Q: The target is a DUF2605 domain-containing protein from Cyanobacteriota.

Target sequence: MFSSDLPEPDLLKTVLLPLLEDFQYWFGRSRSLLESEEITFLSQDQQADLLARVCQAQQEVMAAQALFNATDGQVGVETAALMPWHQLVTECWQVGMRLRTEKSRS

Starting nanobody, numbered sequentially along the chain: EVQLLESGGGEVQPGGSLRLSCAASGFSVERSQMHWYRQAPGKQREWVSTIYISGFAFYAESVKGRFTISRDNAKNTLYLQMSSLRAEDTAVYYCARIDFEDIEDPVWGQGTLVTVKP

Folding the sequences together gives this model.
Amino acid sequence: MFSSDLPEPDLLKTVLLPLLEDFQYWFGRSRSLLESEEITFLSQDQQADLLARVCQAQQEVMAAQALFNATDGQVGVETAALMPWHQLVTECWQVGMRLRTEKSRS
Amino acid sequence: EVQLLESGGGEVQPGGSLRLSCAASGFSVERSQMHWYRQAPGKQREWVSTIYISGFAFYAESVKGRFTISRDNAKNTLYLQMSSLRAEDTAVYYCARIDFEDIEDPVWGQGTLVTVKP
């Protein structure tokens, strides 16, 4: 039998929408970094791959925001997508922090 | 100036609990992306948990269900509640503020040692 214990749409709006805004901020900033900096500790292929993954994730978040808004919260985000997005943001944080450290050593 | 000061580390038996504190000064924890990292002897610093400005929290798979990140905005303090501790949790634990606008100047605390006896 189908469970009726699913979360209320208003609760999903209160919790999920601010998180999607956080992801948009971080992916936007990460994209700008990867497009404007030569990341000397990454090969050209590695930097291009990271940028491509960030651009794809940015598109995924934008689509999730649009669908969530268009359905007034009736269609949520697959929770399985949230951790991969966070992991990608964390990867970009590590790149940015290392780039800072590498520049400081000069 | 911006500073982070961790406390609450110590020795504990397997299955035990500890609560780590990270007192922040010079900025608002509530308006910052805050993190816990840890570093076991001879290993690289490992991500443990993040709390976003939204209040949404994420955890490394190895600590999920056992650790809880939180903040007390009135005290400007970040916490890590650790339970069901295991020997592999032995590490120096660091809190951090990392934001892309401040990525060139990340803020780390001095660390607090957690030892889980084998």

A: All the structures and outcomes here are computed rather than measured, with each effect judged at the interface of a predicted complex.

Q: What does Phe56Ile + Phe100Ser do to the starting template?

A: The binder's Phe56, in the CDR2 loop, touches target Val15, Leu19 and Leu82, while Phe100 in CDR3 meets target Trp26, Ser30, Leu33, Cys92 and Trp93. The mutant is a poorer predicted binder and is set aside. It has no reliable placement on the target. Removing both rings may cost hydrophobic contact, but their effects cannot be separated here.

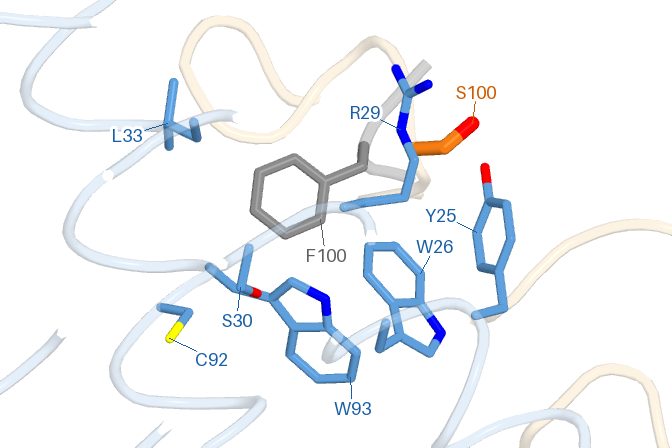
Phe100Ser is overlaid on the template's pose near target Trp26, Leu33 and Trp93, with the old side chain gray, the new one orange and target residues blue. These views use one predicted model apiece and draw its polar contacts as dashes; the text follows the consensus of the predictions, so the two can differ.

Q: What about Phe58Leu?

A: Phe58, in CDR2, lies against a largely hydrophobic patch formed by target Leu19, Phe23, Leu82, Met83 and His86. Leucine is predicted to weaken binding, so phenylalanine stays. The new contacts are uncertain, but since leucine is also hydrophobic, the patch probably selects for size and shape too.

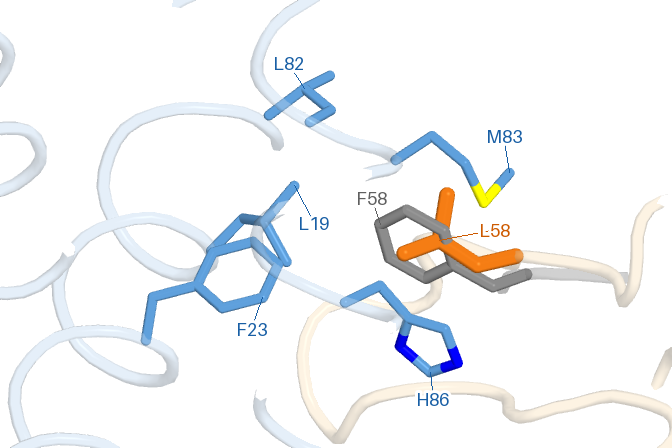
Phe58Leu is shown with target Leu19, Phe23, Leu82, Met83 and His86.

Q: How does Phe100Ile fare?

A: It removes the CDR3 ring that touches target Trp26, Trp93 and their neighbors. Predicted binding is about the same, and the template is kept. Isoleucine instead rests against target Tyr25 and hydrogen-bonds to it through the backbone, while binder Thr50 and Tyr52 lose contact with target Trp93. The gains may roughly offset the losses.

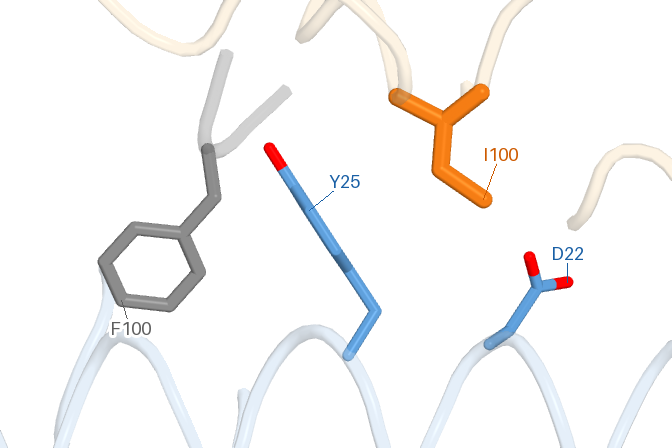
Phe100Ile appears near target Asp22 and Tyr25, with the old binder overlaid on the new pose.

Q: And Phe58Ile?

A: The original ring spans the target patch from Leu19 to His86. This replacement is disfavored by the calculation and is dropped. No dependable pose emerges, though a branched aliphatic chain plausibly cannot reproduce the ring's flat face.

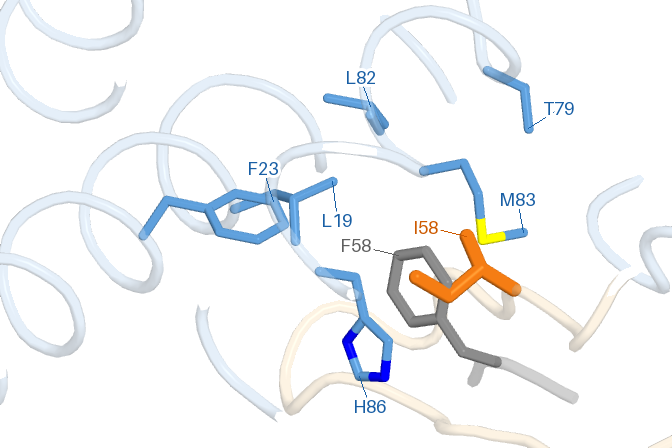
Phe58Ile is shown among target Leu19, Phe23, Leu82, Met83 and His86.

Q: What happens with Thr50Gln + Glu104Asn?

A: Thr50 in CDR2 touches target His86 and Trp93, and the backbone of Glu104 in CDR3 hydrogen-bonds to target Arg100. The mutant is less likely to bind, by the model, so the template stands. Its contacts are unresolved. The longer glutamine might crowd the interface, but either replacement could be responsible.

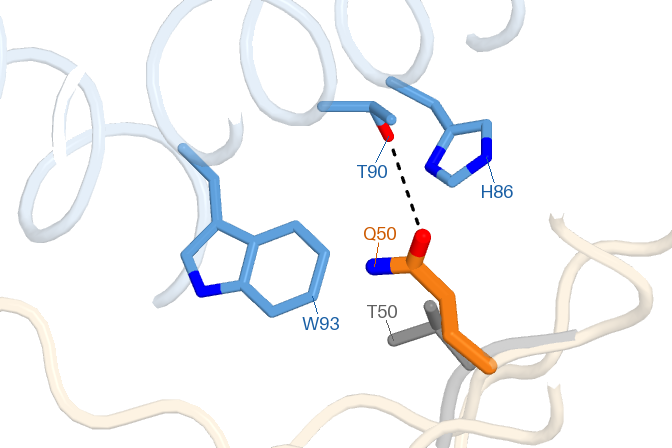
Thr50Gln is drawn beside target His86, Thr90 and Trp93.

Q: What does Ser54Tyr do?

A: Ser54, in CDR2, touches target Pro18 and hydrogen-bonds to target Asp22 through both backbone and side chain. Tyrosine is predicted to impair binding and is not adopted. The model cannot place this mutant with confidence. A bulky ring probably cannot put its hydroxyl where serine's sits.

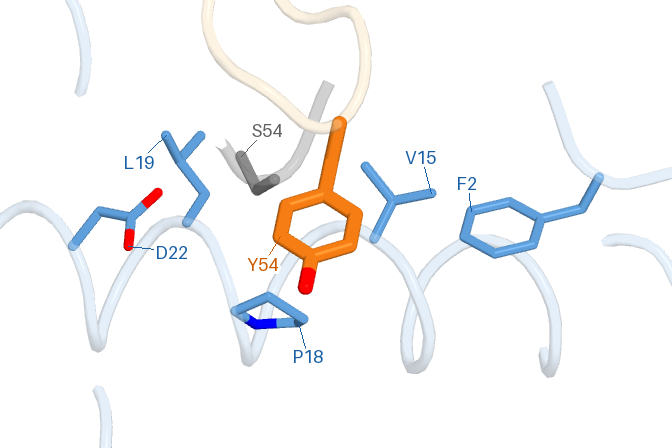
Ser54Tyr is shown with target Val15, Pro18, Leu19 and Asp22.

Q: How about Phe56Leu?

A: Phe56 covers the target's aliphatic Val15, Leu19 and Leu82. The calculation disfavors leucine, leaving the template unchanged. There is no trustworthy pose to inspect, but the smaller side chain may cover too little of this surface.

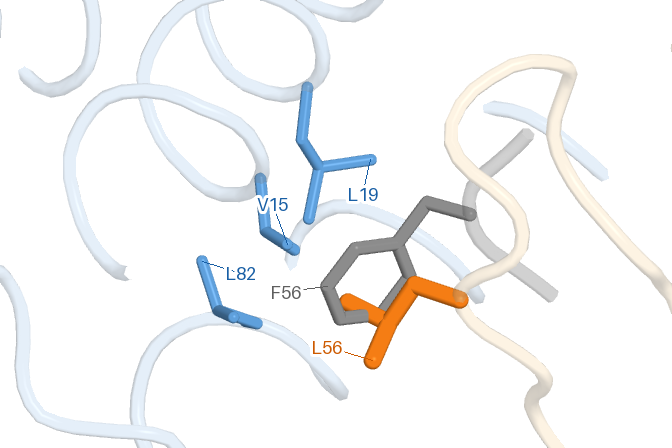
Phe56Leu appears alongside target Val15, Leu19 and Leu82.

Q: And Phe58Lys + Glu101Arg?

A: Phe58 occupies the patch around target Phe23 and Met83, and Glu101 in CDR3 hydrogen-bonds to target Tyr25. Together the replacements are predicted to weaken binding, and neither is kept. The geometry is uncertain. Burying a charge among hydrophobic residues is usually costly, although the charge reversal in CDR3 may also matter.

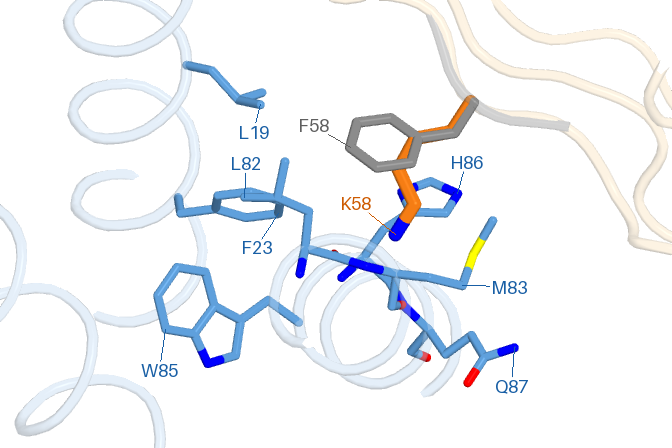
Phe58Lys is overlaid on the template's pose near target Leu19, Phe23, Met83 and His86.

Q: What comes of Phe58Thr?

A: This puts a small polar residue in place of the ring touching target Leu19, Phe23 and their neighbors. It gives a poorer predicted binder and is discarded. With no firm pose, the likeliest inference is that threonine leaves the patch underfilled.

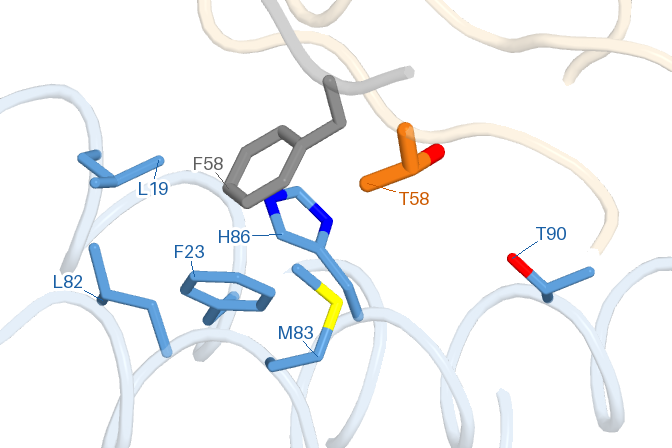
Phe58Thr is drawn with target Leu19, Phe23, Leu82, Met83 and His86.

Q: What about Tyr52Lys + Glu101Leu?

A: Tyr52, in CDR2, contacts target Leu19, Asp22, His86 and Trp93 and hydrogen-bonds to that histidine. Binder Glu101 bonds to target Tyr25. By the model, this mutant is less likely to bind, so both original residues remain. Its placement is unreliable, and the cause could be the missing ring, the missing hydrogen-bonding groups or both.

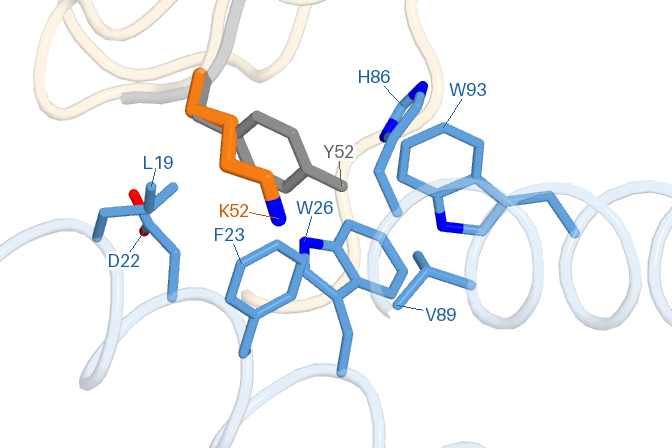
Tyr52Lys is overlaid on the template's pose among target Leu19, Asp22, His86 and Trp93.

Q: How does Phe58Trp turn out?

A: It enlarges the ring that faces target Leu19, Phe23, Leu82, Met83 and His86. Tryptophan is predicted to impair binding and is left behind. Its contacts cannot be assigned, but with smaller and larger residues both disfavored, the patch seems closely matched to phenylalanine.

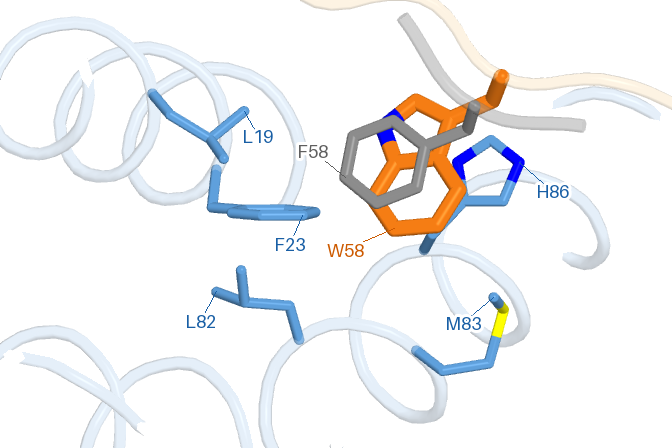
Phe58Trp is shown beside target Leu19, Phe23, Leu82, Met83 and His86.

Q: And Phe56His?

A: The existing ring rests on target Val15, Leu19 and Leu82. Histidine is disfavored by the calculation, and the template holds. No clear pose results. Histidine is aromatic but smaller and more polar, so this and the leucine result suggest a need for a broad nonpolar face.

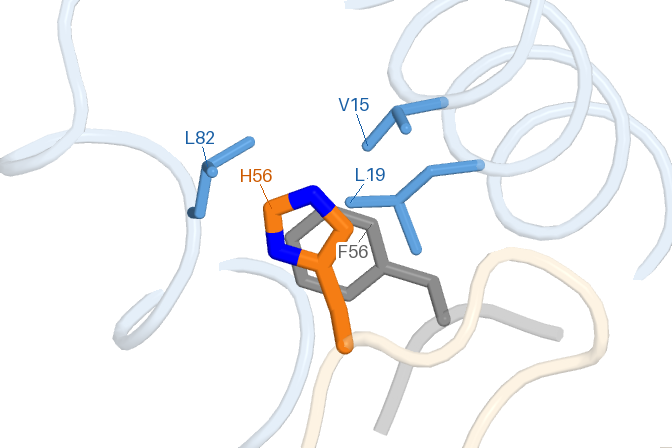
Phe56His is drawn with target Val15, Leu19 and Leu82.

Q: What does Asp102Gly do?

A: Asp102, in CDR3, has no consistent contact with the target. The mutant is a far better predicted binder and becomes the template. Glycine only grazes target Arg29 and Arg100, and binder Tyr52 gains contact with target Phe23. These contacts do not explain so large an effect. Glycine may allow a loop conformation that aspartate resists, or shedding a charge from this acidic loop may help.

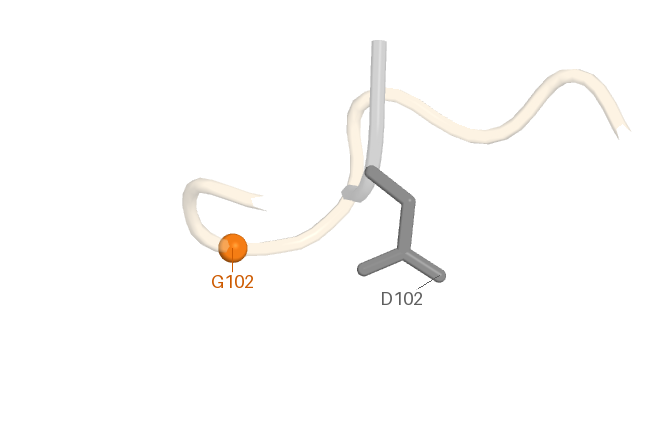
Asp102Gly is shown with the old binder overlaid on the new pose and no target residue near enough to draw.

Q: What happens with Gln33Val + Tyr52His?

A: In this template, Gln33 in CDR1 touches target Trp26 and Trp93. Tyr52 meets target Leu19, Asp22, Phe23, His86 and Trp93, with a hydrogen bond to His86. The pair is predicted to strengthen binding greatly, and both replacements join Gly102 in the template.

The pose shifts. Val33 keeps contact with target Trp26, while His52 lies against target Pro18, Leu19, Asp22 and Trp26 and hydrogen-bonds to Asp22. Binder Thr50 now bonds to target His86, binder Ser54 bonds to the backbone of target Val15, and framework Trp47 reaches target Met83. In exchange, binder His35 and Thr50 leave target Trp93, and Ser54 leaves target Leu19. The smaller side chains may let the binder settle into a better hydrogen-bonding arrangement, though neither can be credited alone.

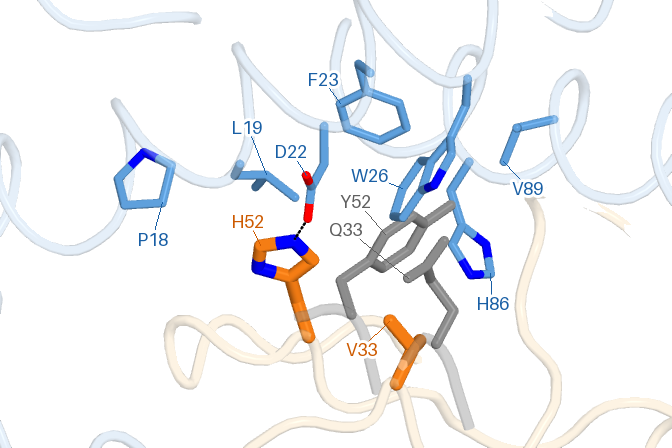
Gln33Val + Tyr52His is shown with target Pro18, Leu19, Asp22, Trp26 and His86.

Q: How about Val33Tyr + Ile103Leu?

A: Val33 touches target Trp26, and the backbone of Ile103 in CDR3 hydrogen-bonds to target Arg100. This mutant is a poorer predicted binder and is not carried forward. Tyr33 still touches target Trp26 and adds a hydrogen bond to target Asp22, but Leu103 only brushes target Arg29 and Arg100. Binder His52 loses target Trp26, and binder Glu101 loses its bond to target Tyr25. The new bond apparently fails to repay these losses, which could stem from either replacement.

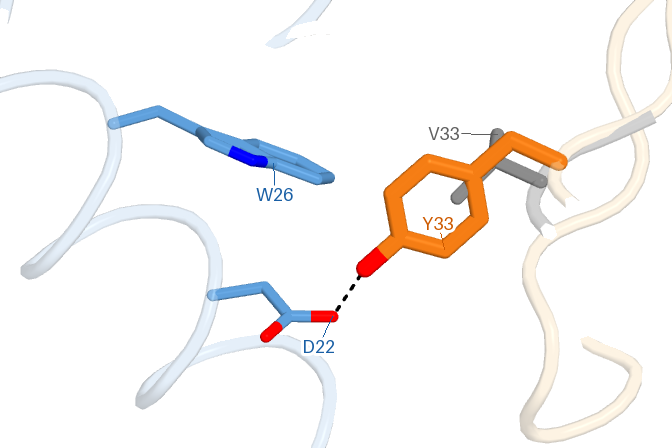
Val33Tyr appears beside target Asp22 and Trp26.

Q: And Phe58Trp + Phe100Tyr?

A: Phe58 still sits in the patch around target Phe23, while Phe100 now touches target Trp26, His86, Val89, Thr90 and Trp93. The calculation strongly disfavors the pair, so the template stays. No credible pose is found. Tryptophan probably contributes, given its earlier result alone, but the effect of tyrosine's added hydroxyl is unknown.

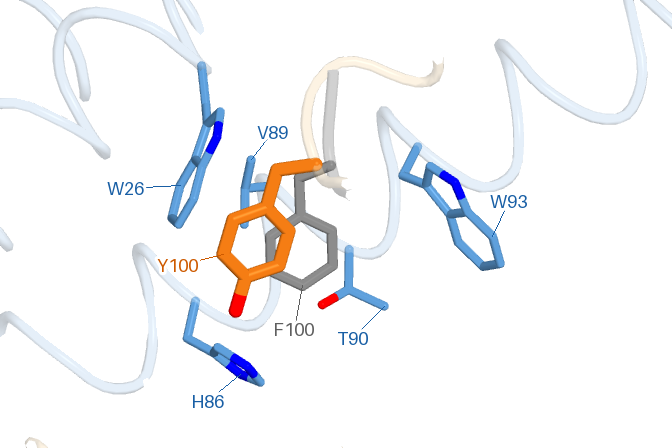
Phe100Tyr is overlaid on the template's pose among target Trp26, His86, Val89, Thr90 and Trp93.

Q: What does His52Trp + Glu104Asp do?

A: His52 hydrogen-bonds to target Asp22 and also touches target Pro18, Leu19 and Trp26, whereas Glu104 now only skims target Arg100. The mutant is far less likely to bind, by the model, and is rejected.

In a shifted pose, Trp52 contacts target Leu19, Asp22, Phe23, Trp26, Val89 and Trp93 and hydrogen-bonds to target His86. Asp104 finds no stable partner. Binder Val33 moves from target Trp26 to Trp93, which binder His35 also reaches, and binder Ile98 trades target Trp93 for Met97. Binder Thr50 loses its bond to target His86. The large ring may displace a favorable hydrogen-bond network despite its broad contact, although its effect is not isolated.

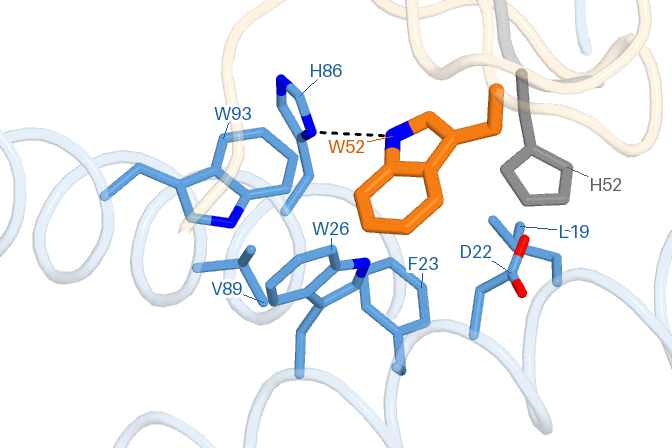
His52Trp is drawn with target Leu19, Asp22, Phe23, Trp26, His86 and Trp93.

Q: Which design comes out best overall?

A: The one carrying Gln33Val + Tyr52His + Asp102Gly is a far better predicted binder than the start, and its interface is modelled with confidence.

Its sequence is: EVQLLESGGGEVQPGGSLRLSCAASGFSVERSVMHWYRQAPGKQREWVSTIHISGFAFYAESVKGRFTISRDNAKNTLYLQMSSLRAEDTAVYYCARIDFEGIEDPVWGQGTLVTVKP

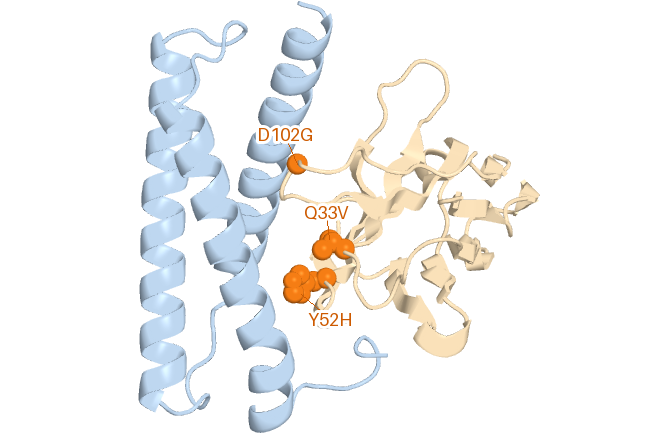
The whole final complex has the target in pale blue and the binder in pale orange, with side chains that differ from the start as orange spheres.

Q: What does this target want from a binder?

A: The predictions favor phenylalanine at binder positions 56 and 58, covering the hydrophobic helical surface around target Leu19 and Leu82. Beside these rings they favor compact hydrogen-bonding residues: Ser54 near target Val15, Thr50 at target His86, and His52 at target Asp22, accompanied by Val33 against target Trp26. The evidence for positions 33, 50 and 52 comes only from paired replacements.

In CDR3 they favor glycine at 102. That loop holds target Arg100 through backbone hydrogen bonds and a salt bridge from Asp105, reaches target Tyr25 with Glu101, and covers target Trp93 with Ile98, Phe100 and Pro106. Position 100 tolerates isoleucine, at least in the starting design.

The predictions argue against resizing either CDR2 phenylalanine, making either polar, or putting a bulky ring at 54. More tentatively, they also discourage tyrosine at 33 and tryptophan or lysine at 52.